User: What is the target?

Model: It is an NlpC/P60 domain-containing protein from Pseudoclavibacter endophyticus, possibly just one domain of it. The binder is a nanobody.

User: Here are the starting sequences.

Target: MMGGGAGWACDEFTQAVYAQAGISLPRGVSAQAAGGTQTSNPQVGDLVVFSGHIGIYAGGNMMWDNPGYASSYVGWQNVYRSMDVIPGGYYFVTYR

Nanobody: EVQLVESGGGLVQAGGSLRLSCVASGIDISGHFLAWYRQPPGNERDWVATIFRDSTGYADSVKGRFTVSRDNAKNTLYLQMNSLEPEDTATYYCWDFANRIWGQGTLVTVSS

Computed backbone of the complex, before any changes:
Amino acid sequence: MMGGGAGWACDEFTQAVYAQAGISLPRGVSAQAAGGTQTSNPQVGDLVVFSGHIGIYAGGNMMWDNPGYASSYVGWQNVYRSMDVIPGGYYFVTYR
Amino acid sequence: EVQLVESGGGLVQAGGSLRLSCVASGIDISGHFLAWYRQPPGNERDWVATIFRDSTGYADSVKGRFTVSRDNAKNTLYLQMNSLEPEDTATYYCWDFANRIWGQGTLVTVSS
């Protein structure tokens, strides 16, 4: 994906996508997580939250995210990757 | 009422092409985060392609063969499928993030 927060990664991607649904997410992983409801039964499009990272659940064990500064990605990214690539576990948050 | 309706599926020989359409009603999909998924027989629904604003993304298995596009005037999402393989056999669904809705699907069968 092109556009958006060069040098700002994961939370800017989720912010831009969620704006499509009329949901104005704040900056910050913790702030975005706190604004929703934790769920053990995610649907495609819910947030997946890690320590210091956030993405959009894509089904199965997969997400869409912007990996940010820690990668060679530049600009807006539509990266489809396993949620297991980020250590420390994860949980889901819904804004539904 | 918001609906997504897929069409264009059918039986095609390996190496062939099909174009799928997903017509939206009740919403304007311009710029939306939209996706194509597919569900092979007896398997889970797998991501195929995404379009968001001017950007697209593809599953590795379809890269170079499939193209997602959008016609805002027709409020329609497309999936152009070229060089089809038997492994592409599946029911194809479109999905809209903004409303969290799926279409009902269109079946693609690729024979060897």
């Amino acid at each position: 994906m092109m556009g958006g927060g060069a040098g700002w990664a994961c939370d800017e991607f989720t912010q831009a996508v969620y704006a499509q649904a009329g949901i104005s997410l704040p900056r910050g992983v913790s702030a975005q997580a706190a604004g929703g409801t934790q769920t053990s039964n995610p649907q495609v499009g819910d947030l997946v939250v890690f320590s210091g990272h956030i993405g959009i659940y894509a089904g199965g064990n997969m997400m869409w995210d912007n990996p940010g500064y820690a990668s060679s990605y530049v600009g807006w990214q539509n990266v489809y990757r396993s949620m297991d690539v980020i250590p420390g576990g994860y949980y889901f948050v819904t804004y539904r | 009422e918001v609906q997504l309706v897929e069409s264009g599926g059918g039986l095609v020989q390996a190496g062939g092409s099909l174009r799928l359409s997903c017509v939206a009603s009740g919403i304007d999909i311009s710029g939306h985060f939209l996706a194509w998924y597919r569900q092979p027989p007896g398997n889970e629904r797998d991501w195929v392609a995404t379009i968001f604003r001017d950007s697209t993304g593809y599953a590795d298995s379809v890269k170079g063969r499939f193209t997602v596009s959008r016609d805002n005037a027709k409020n329609t999402l497309y999936l152009q499928m070229n060089s089809l393989e038997p492994e592409d056999t599946a029911t194809y669904y479109c999905w809209d993030f903004a409303n969290r809705i799926w279409g009902q699907g269109t079946l693609v069968t690729v024979s060897s």

Where is the site?

Model: It spans a target helix bearing V17, Y18 and Q20, strand residues G45, A58, W64 and Y80, and loop residues including V44, W76, Q77, N78 and R96. Numbering runs sequentially along each chain, with no antibody scheme. All structures and binding changes here are computed, and none is confirmed by measurement.

User: What happens with F to T at position 33 and G to S at position 57 of the nanobody?

Model: F33, in CDR1, rests against the target's V17 and W64, while G57 in CDR2 has no lasting contact. Predicted affinity falls sharply. T33 hydrogen-bonds to the target's Q20 and S57 to its N78, but these bonds probably cannot replace the lost aromatic packing. The starting sequence remains the working design.

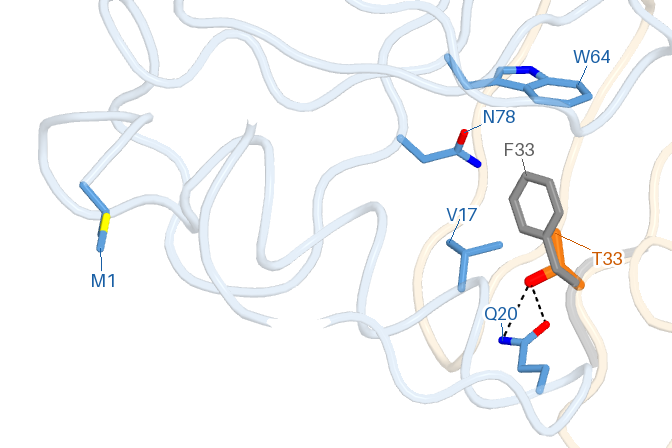
F to T at position 33, with the old side chain gray, the new one orange and target residues, including V17, Q20 and W64, blue. The close-ups each come from a single predicted structure, whose polar contacts are dashed; the description keeps to bonds found in a majority of the models.

User: What about F to K at position 52 with F to H at position 97?

Model: F52 in CDR2 covers the target's A16, V17, Q20 and W76, and F97 in CDR3 meets its V17, Y18 and G45. The pair is predicted to be strongly deleterious. No reliable pose emerges, perhaps because two polar side chains now face a largely nonpolar surface.

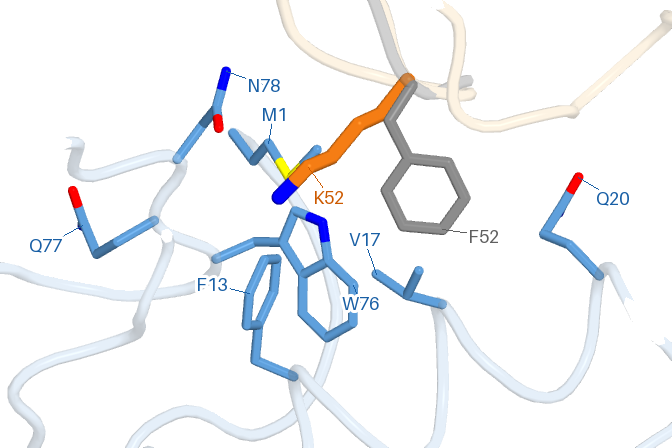
F to K at position 52, laid onto the earlier pose, near target residues V17, Q20 and W76.

User: And F to V at position 52 with R to K at position 100?

Model: F52 spans the target's helix and W76. R100, in CDR3, hydrogen-bonds to the target's Y18 and G45 backbone and forms a salt bridge with D46, though it lies against the like-charged R96. Predicted affinity falls. V52 contacts the target's W76 and N78, K100 only grazes its V44 and R96, and the binder's W102 leaves V44. Lysine may keep the repulsion without arginine's compensating bonds.

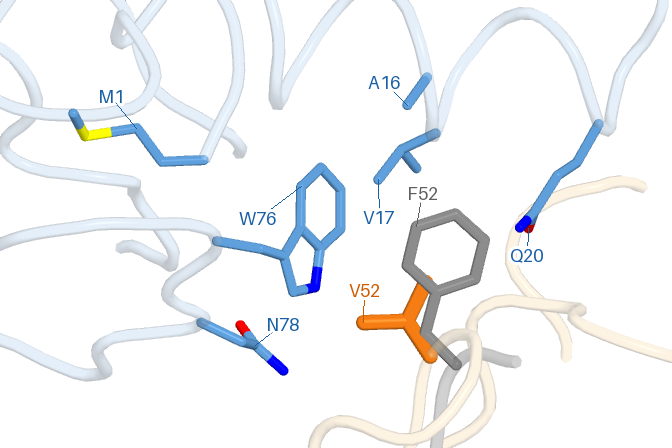
F to V at position 52, with target residues V17, W76 and N78.

User: How does F to P at position 33 fare with R to H at position 53?

Model: F33 lies on the target's V17 and W64, and R53 in CDR2 skims its A16 and W76. There is a large fall in predicted affinity. The pose shifts, with P33 on the target's Q20 and W76, and H53 just reaching Q20. Despite some new packing, the binder's G31 loses its backbone bond to Q20, and its W95 leaves the target's G45 and W64. Proline may distort CDR1 as well as removing the aromatic ring.

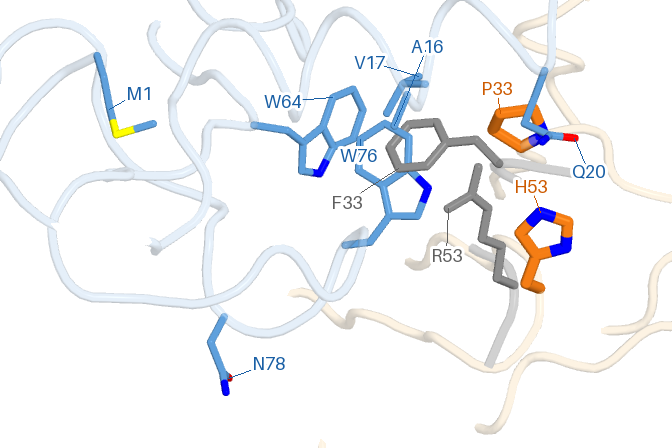
F to P at position 33 and R to H at position 53, with target residues Q20, W64 and W76.

User: Suppose the edits are T to Y at position 56 and W to E at position 95?

Model: T56 in CDR2 makes no stable contact, whereas W95 in CDR3 sits against the target's V44, G45 and W64. This design is predicted to be highly deleterious. Its pose is uncertain, plausibly because a charge replaces a broad ring on a hydrophobic patch.

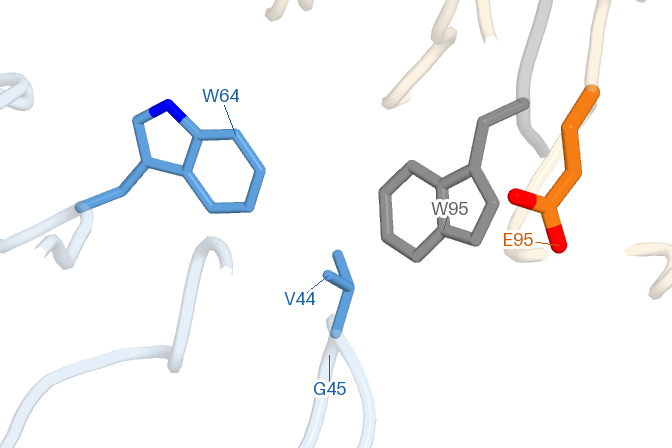
W to E at position 95, with target residues V44, G45 and W64.

User: What about L to M at position 34 and F to L at position 52?

Model: L34 in CDR1 has no regular contact, and F52 touches the target's A16, V17, Q20 and W76. Predicted affinity rises, making this the working design. M34 stays off the target, L52 keeps only W76, and the binder's Y37 gains the target's V44. A subtle reseating is possible, but the contacts do not clearly explain the gain.

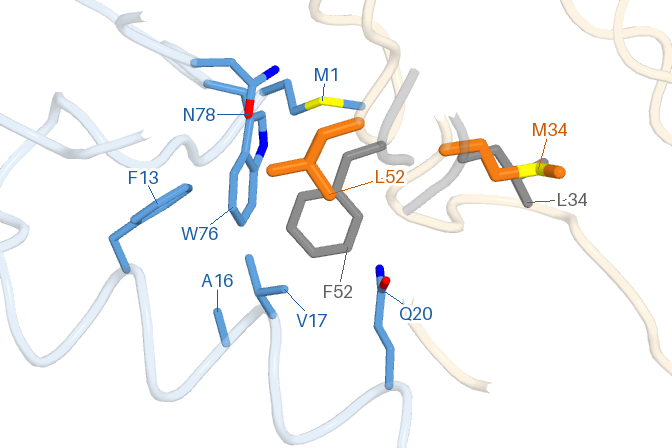
F to L at position 52 and L to M at position 34, with target residues V17, Q20 and W76.

User: And T to W at position 50 with R to L at position 100?

Model: T50 in CDR2 hydrogen-bonds to the target's W64, and R100 bonds to its Y18, G45 and D46. The combination is predicted to be deleterious. W50 instead touches and hydrogen-bonds to the target's N78, while L100 just leans on its R96. Bulk at 50 or the lack of a polar group at 100 could be responsible.

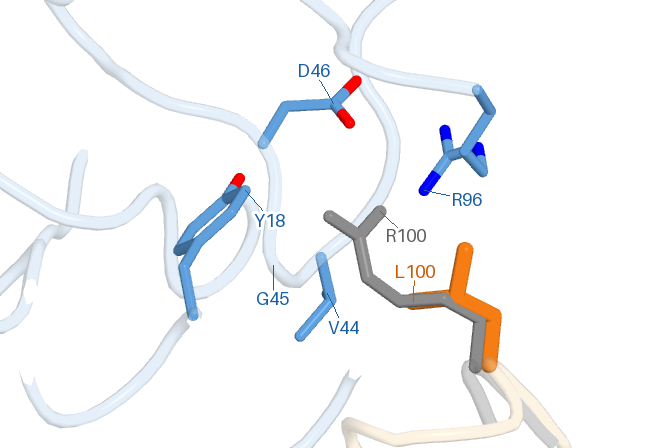
R to L at position 100, with target residues Y18, D46 and R96.

User: What follows from H to K at position 32 and R to S at position 100?

Model: H32 in CDR1 brushes the target's Q20, and R100 holds its polar network beside the target's R96. These edits are predicted to be beneficial and join the working design. K32 lies along Q20, and S100 hydrogen-bonds to R96. Trading repulsion for a bond may outweigh the lost salt bridge, though the two edits share the result.

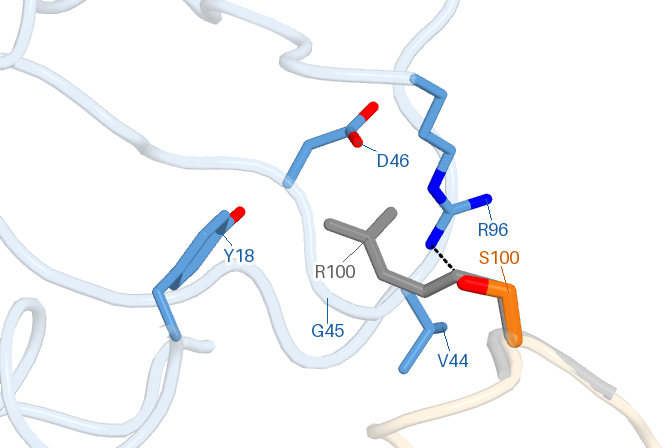
R to S at position 100, with target residues Y18, D46 and R96.

User: What if two positions revert, with K to H at position 32 and L to F at position 52?

Model: K32 contacts the target's Q20, and L52 its W76. The reversal is predicted to be neutral, so the working design stands. H32 hardly reaches Q20, while F52 spreads over the target's W8, F13, A16, V17, Q20 and W76. More contact need not improve predicted affinity. Unless these edits cancel, the earlier gains may owe more to M34 and S100.

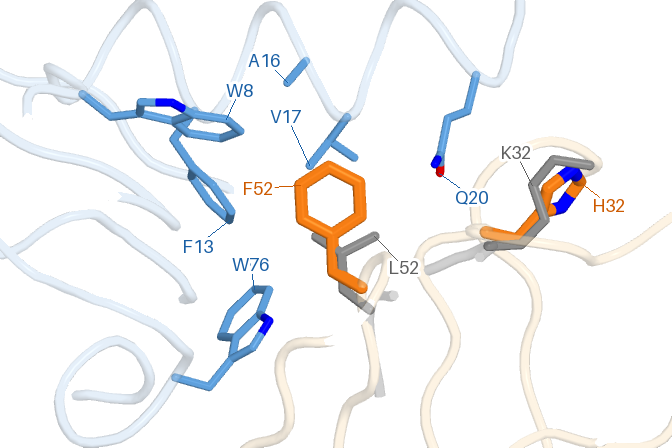
L to F at position 52 and K to H at position 32, with target residues F13, Q20 and W76.

User: How about R to G at position 53 with S to R at position 100?

Model: R53 lightly touches the target's W76, and S100 bonds to its R96. Predicted affinity falls. G53 has no lasting contact, and R100 regains its old network, again beside R96. The pose moves, and the binder's G31 and F33 both lose backbone bonds to the target's Q20. Renewed repulsion or a looser CDR2 could explain it.

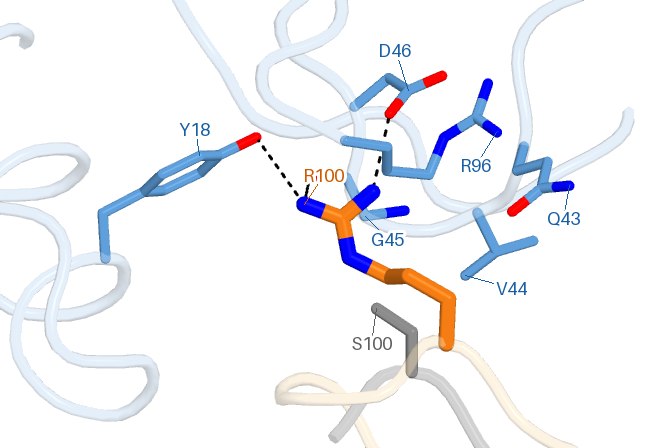
S to R at position 100, with target residues Y18, D46 and R96.

User: And F to I at position 33 with W to H at position 95?

Model: Both old rings touch the target's W64, with F33 also on its V17 and Q20, and W95 on its V44 and G45. Predicted affinity falls steeply. The complex has no dependable pose, probably because two smaller side chains leave the patch around W64 poorly covered.

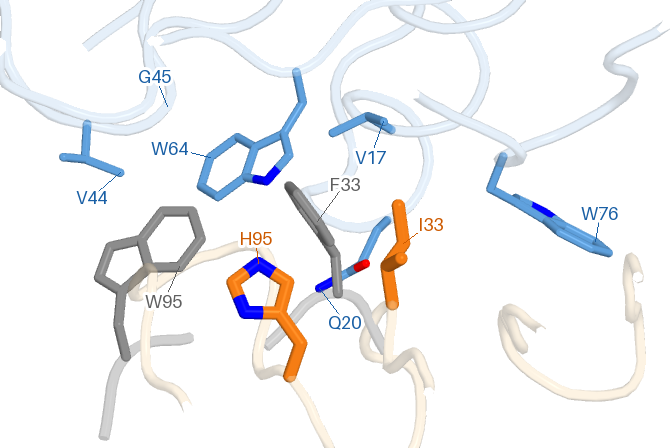
F to I at position 33 and W to H at position 95, with target residues V17, V44 and W64.

User: What do R to S at position 53 and F to L at position 97 do?

Model: R53 skims the target's W76, and F97 lies across its V17, Y18 and G45. Together they are predicted to be deleterious. S53 grazes the target's Q20, L97 retains only V17, and the binder's F33 loses its bond to Q20. Leucine seems too small to cover what the ring does.

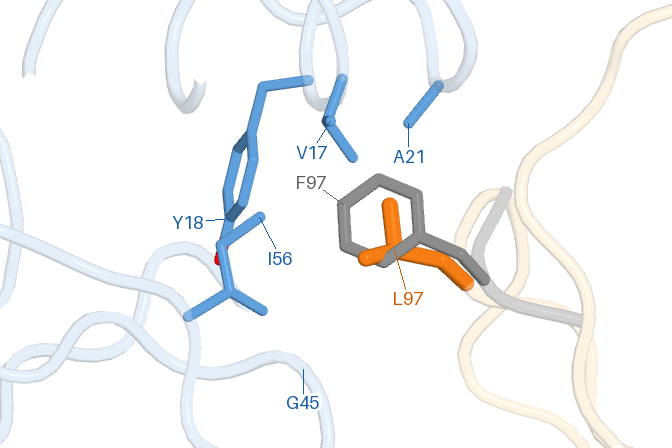
F to L at position 97, with target residues V17, Y18 and G45.

User: What about F to L at position 33 and S to G at position 55?

Model: F33 meets the target's V17 and W64 and bonds through its backbone to Q20. S55 in CDR2 brushes the target's W76 and Q77. Here predicted affinity falls. L33 keeps the same partners and G55 has none, but the binder's framework residues Y37 and W47 come away from W64. The ring at 33 may help seat its neighbors.

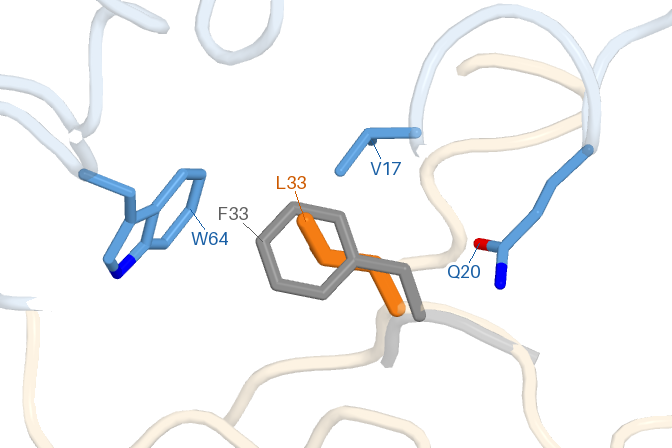
F to L at position 33, with target residues V17, Q20 and W64.

User: And D to L at position 54 with W to M at position 95?

Model: D54 in CDR2 has no persistent contact, while W95 covers the target's V44, G45 and W64. The pair is predicted to be severely deleterious, and no trustworthy pose results. Methionine is hydrophobic, so position 95 may also need tryptophan's size and flat shape, although L54 could contribute.

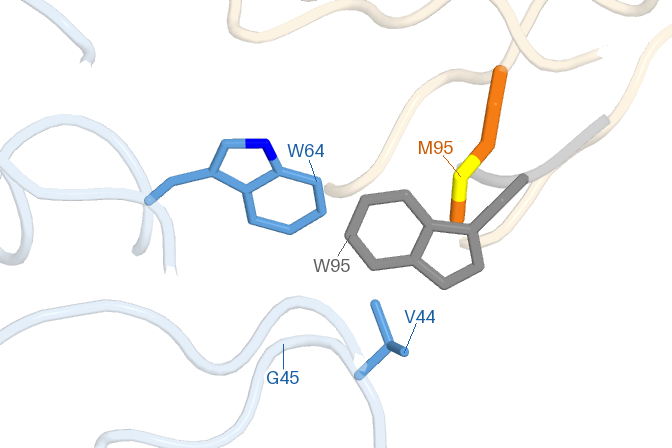
W to M at position 95, with target residues V44, G45 and W64.

User: How do D to S at position 54 and S to N at position 55 fare?

Model: D54 stays clear of the target, and S55 just reaches its W76 and Q77. Predicted affinity rises, and both edits enter the working design. S54 remains out of contact, N55 settles against Q77, and the binder's F97 gains packing and a backbone bond with the target's R96. The longer polar side chain at 55 may suit this loop, though removing the charge at 54 could also matter.

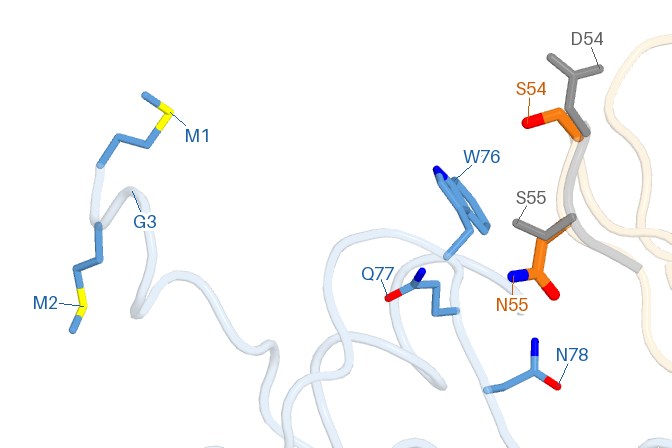
S to N at position 55 and D to S at position 54, with target residues W76, Q77 and N78.

User: What about K to S at position 32 with A to K at position 98?

Model: K32 rests on the target's Q20, and A98 in CDR3 grazes its Q20 and A21. Predicted affinity falls a long way. S32 scarcely touches Q20, and K98 presses on A21. New packing appears elsewhere, but the binder's G31 and F33 lose their bonds to Q20, and its R53 leaves the target's W76. A shorter residue at 32 or crowding at 98 may unseat CDR1.

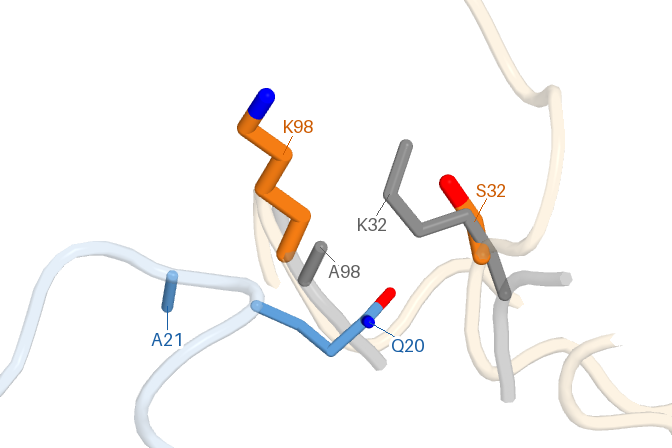
A to K at position 98 and K to S at position 32, with target residues Q20 and A21.

User: And K to G at position 32 with N to H at position 55?

Model: K32 contacts the target's Q20, and N55 its Q77. This design is predicted to be strongly deleterious. G32 makes only faint contact, H55 turns to the target's W76, and both CDR1 backbone bonds to Q20 disappear. Since histidine appears tolerated at 32, a sizeable side chain there may steady the loop.

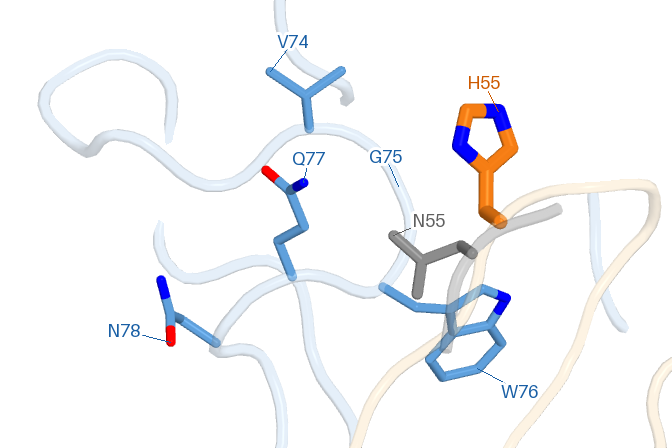
N to H at position 55, with target residues W76, Q77 and N78.

User: What happens with L to M at position 52 and F to L at position 97?

Model: L52 sits on the target's W76. F97 meets its V17, Y18, G45 and R96, with a backbone bond to R96. Predicted affinity falls. In a shifted pose, M52 moves onto the target's A16, V17 and Q20, and L97 only skims its surroundings. The binder's S100 gains a bond to the target's Q43, but CDR1 loses its hold on Q20. Again, leucine probably underfills the space at 97.

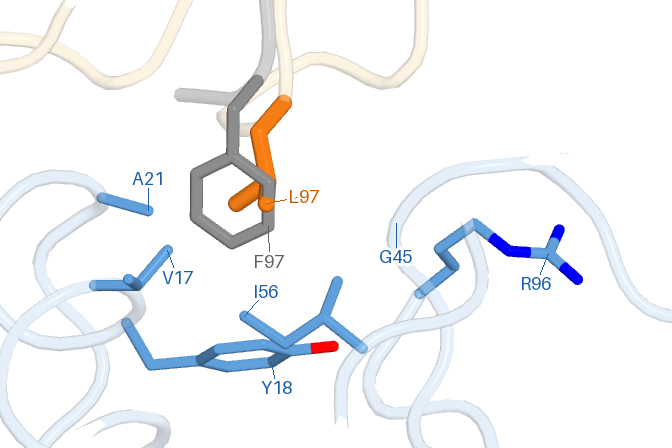
F to L at position 97, with target residues V17, Y18, G45 and R96.

User: Which design is best overall, and what does this target want?

Model: The working design, carrying K32, M34, L52, S54, N55 and S100, has far higher predicted affinity than the start and a confidently modelled interface.

Its sequence is: EVQLVESGGGLVQAGGSLRLSCVASGIDISGKFMAWYRQPPGNERDWVATILRSNTGYADSVKGRFTVSRDNAKNTLYLQMNSLEPEDTATYYCWDFANSIWGQGTLVTVSS

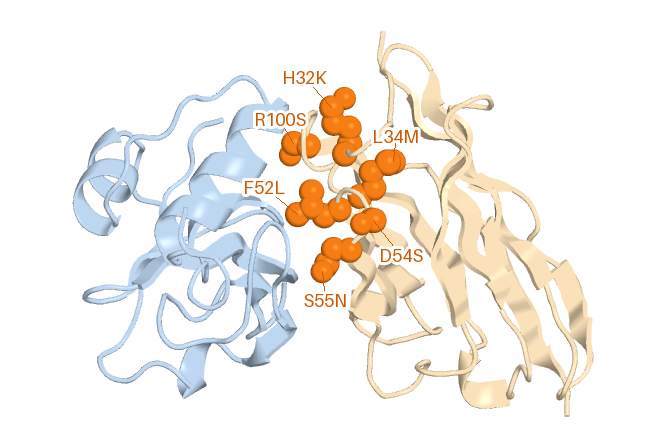
The whole final complex, with the target pale blue, the binder pale orange and side chains that differ from the start as orange spheres.

The predictions favor an aromatic core on the binder: F33 on the target's V17 and W64, W95 on its V44, G45 and W64, and F97 on its V17, Y18 and G45. The binder's framework residues Y37, W47 and W102 extend that cover.

Around this core, they favor CDR1 backbone bonds to the target's Q20, a sizeable residue such as lysine or histidine at 32, leucine or phenylalanine at 52 against the target's W76, asparagine at 55 against its Q77, and a small, uncharged hydrogen-bonding residue at 100 beside its R96.

They disfavor smaller or polar replacements for the core rings, very short side chains at 32, and probably a long residue at 98 or a positive charge at 100. Because every edit comes with a partner, these preferences for single positions remain inferences.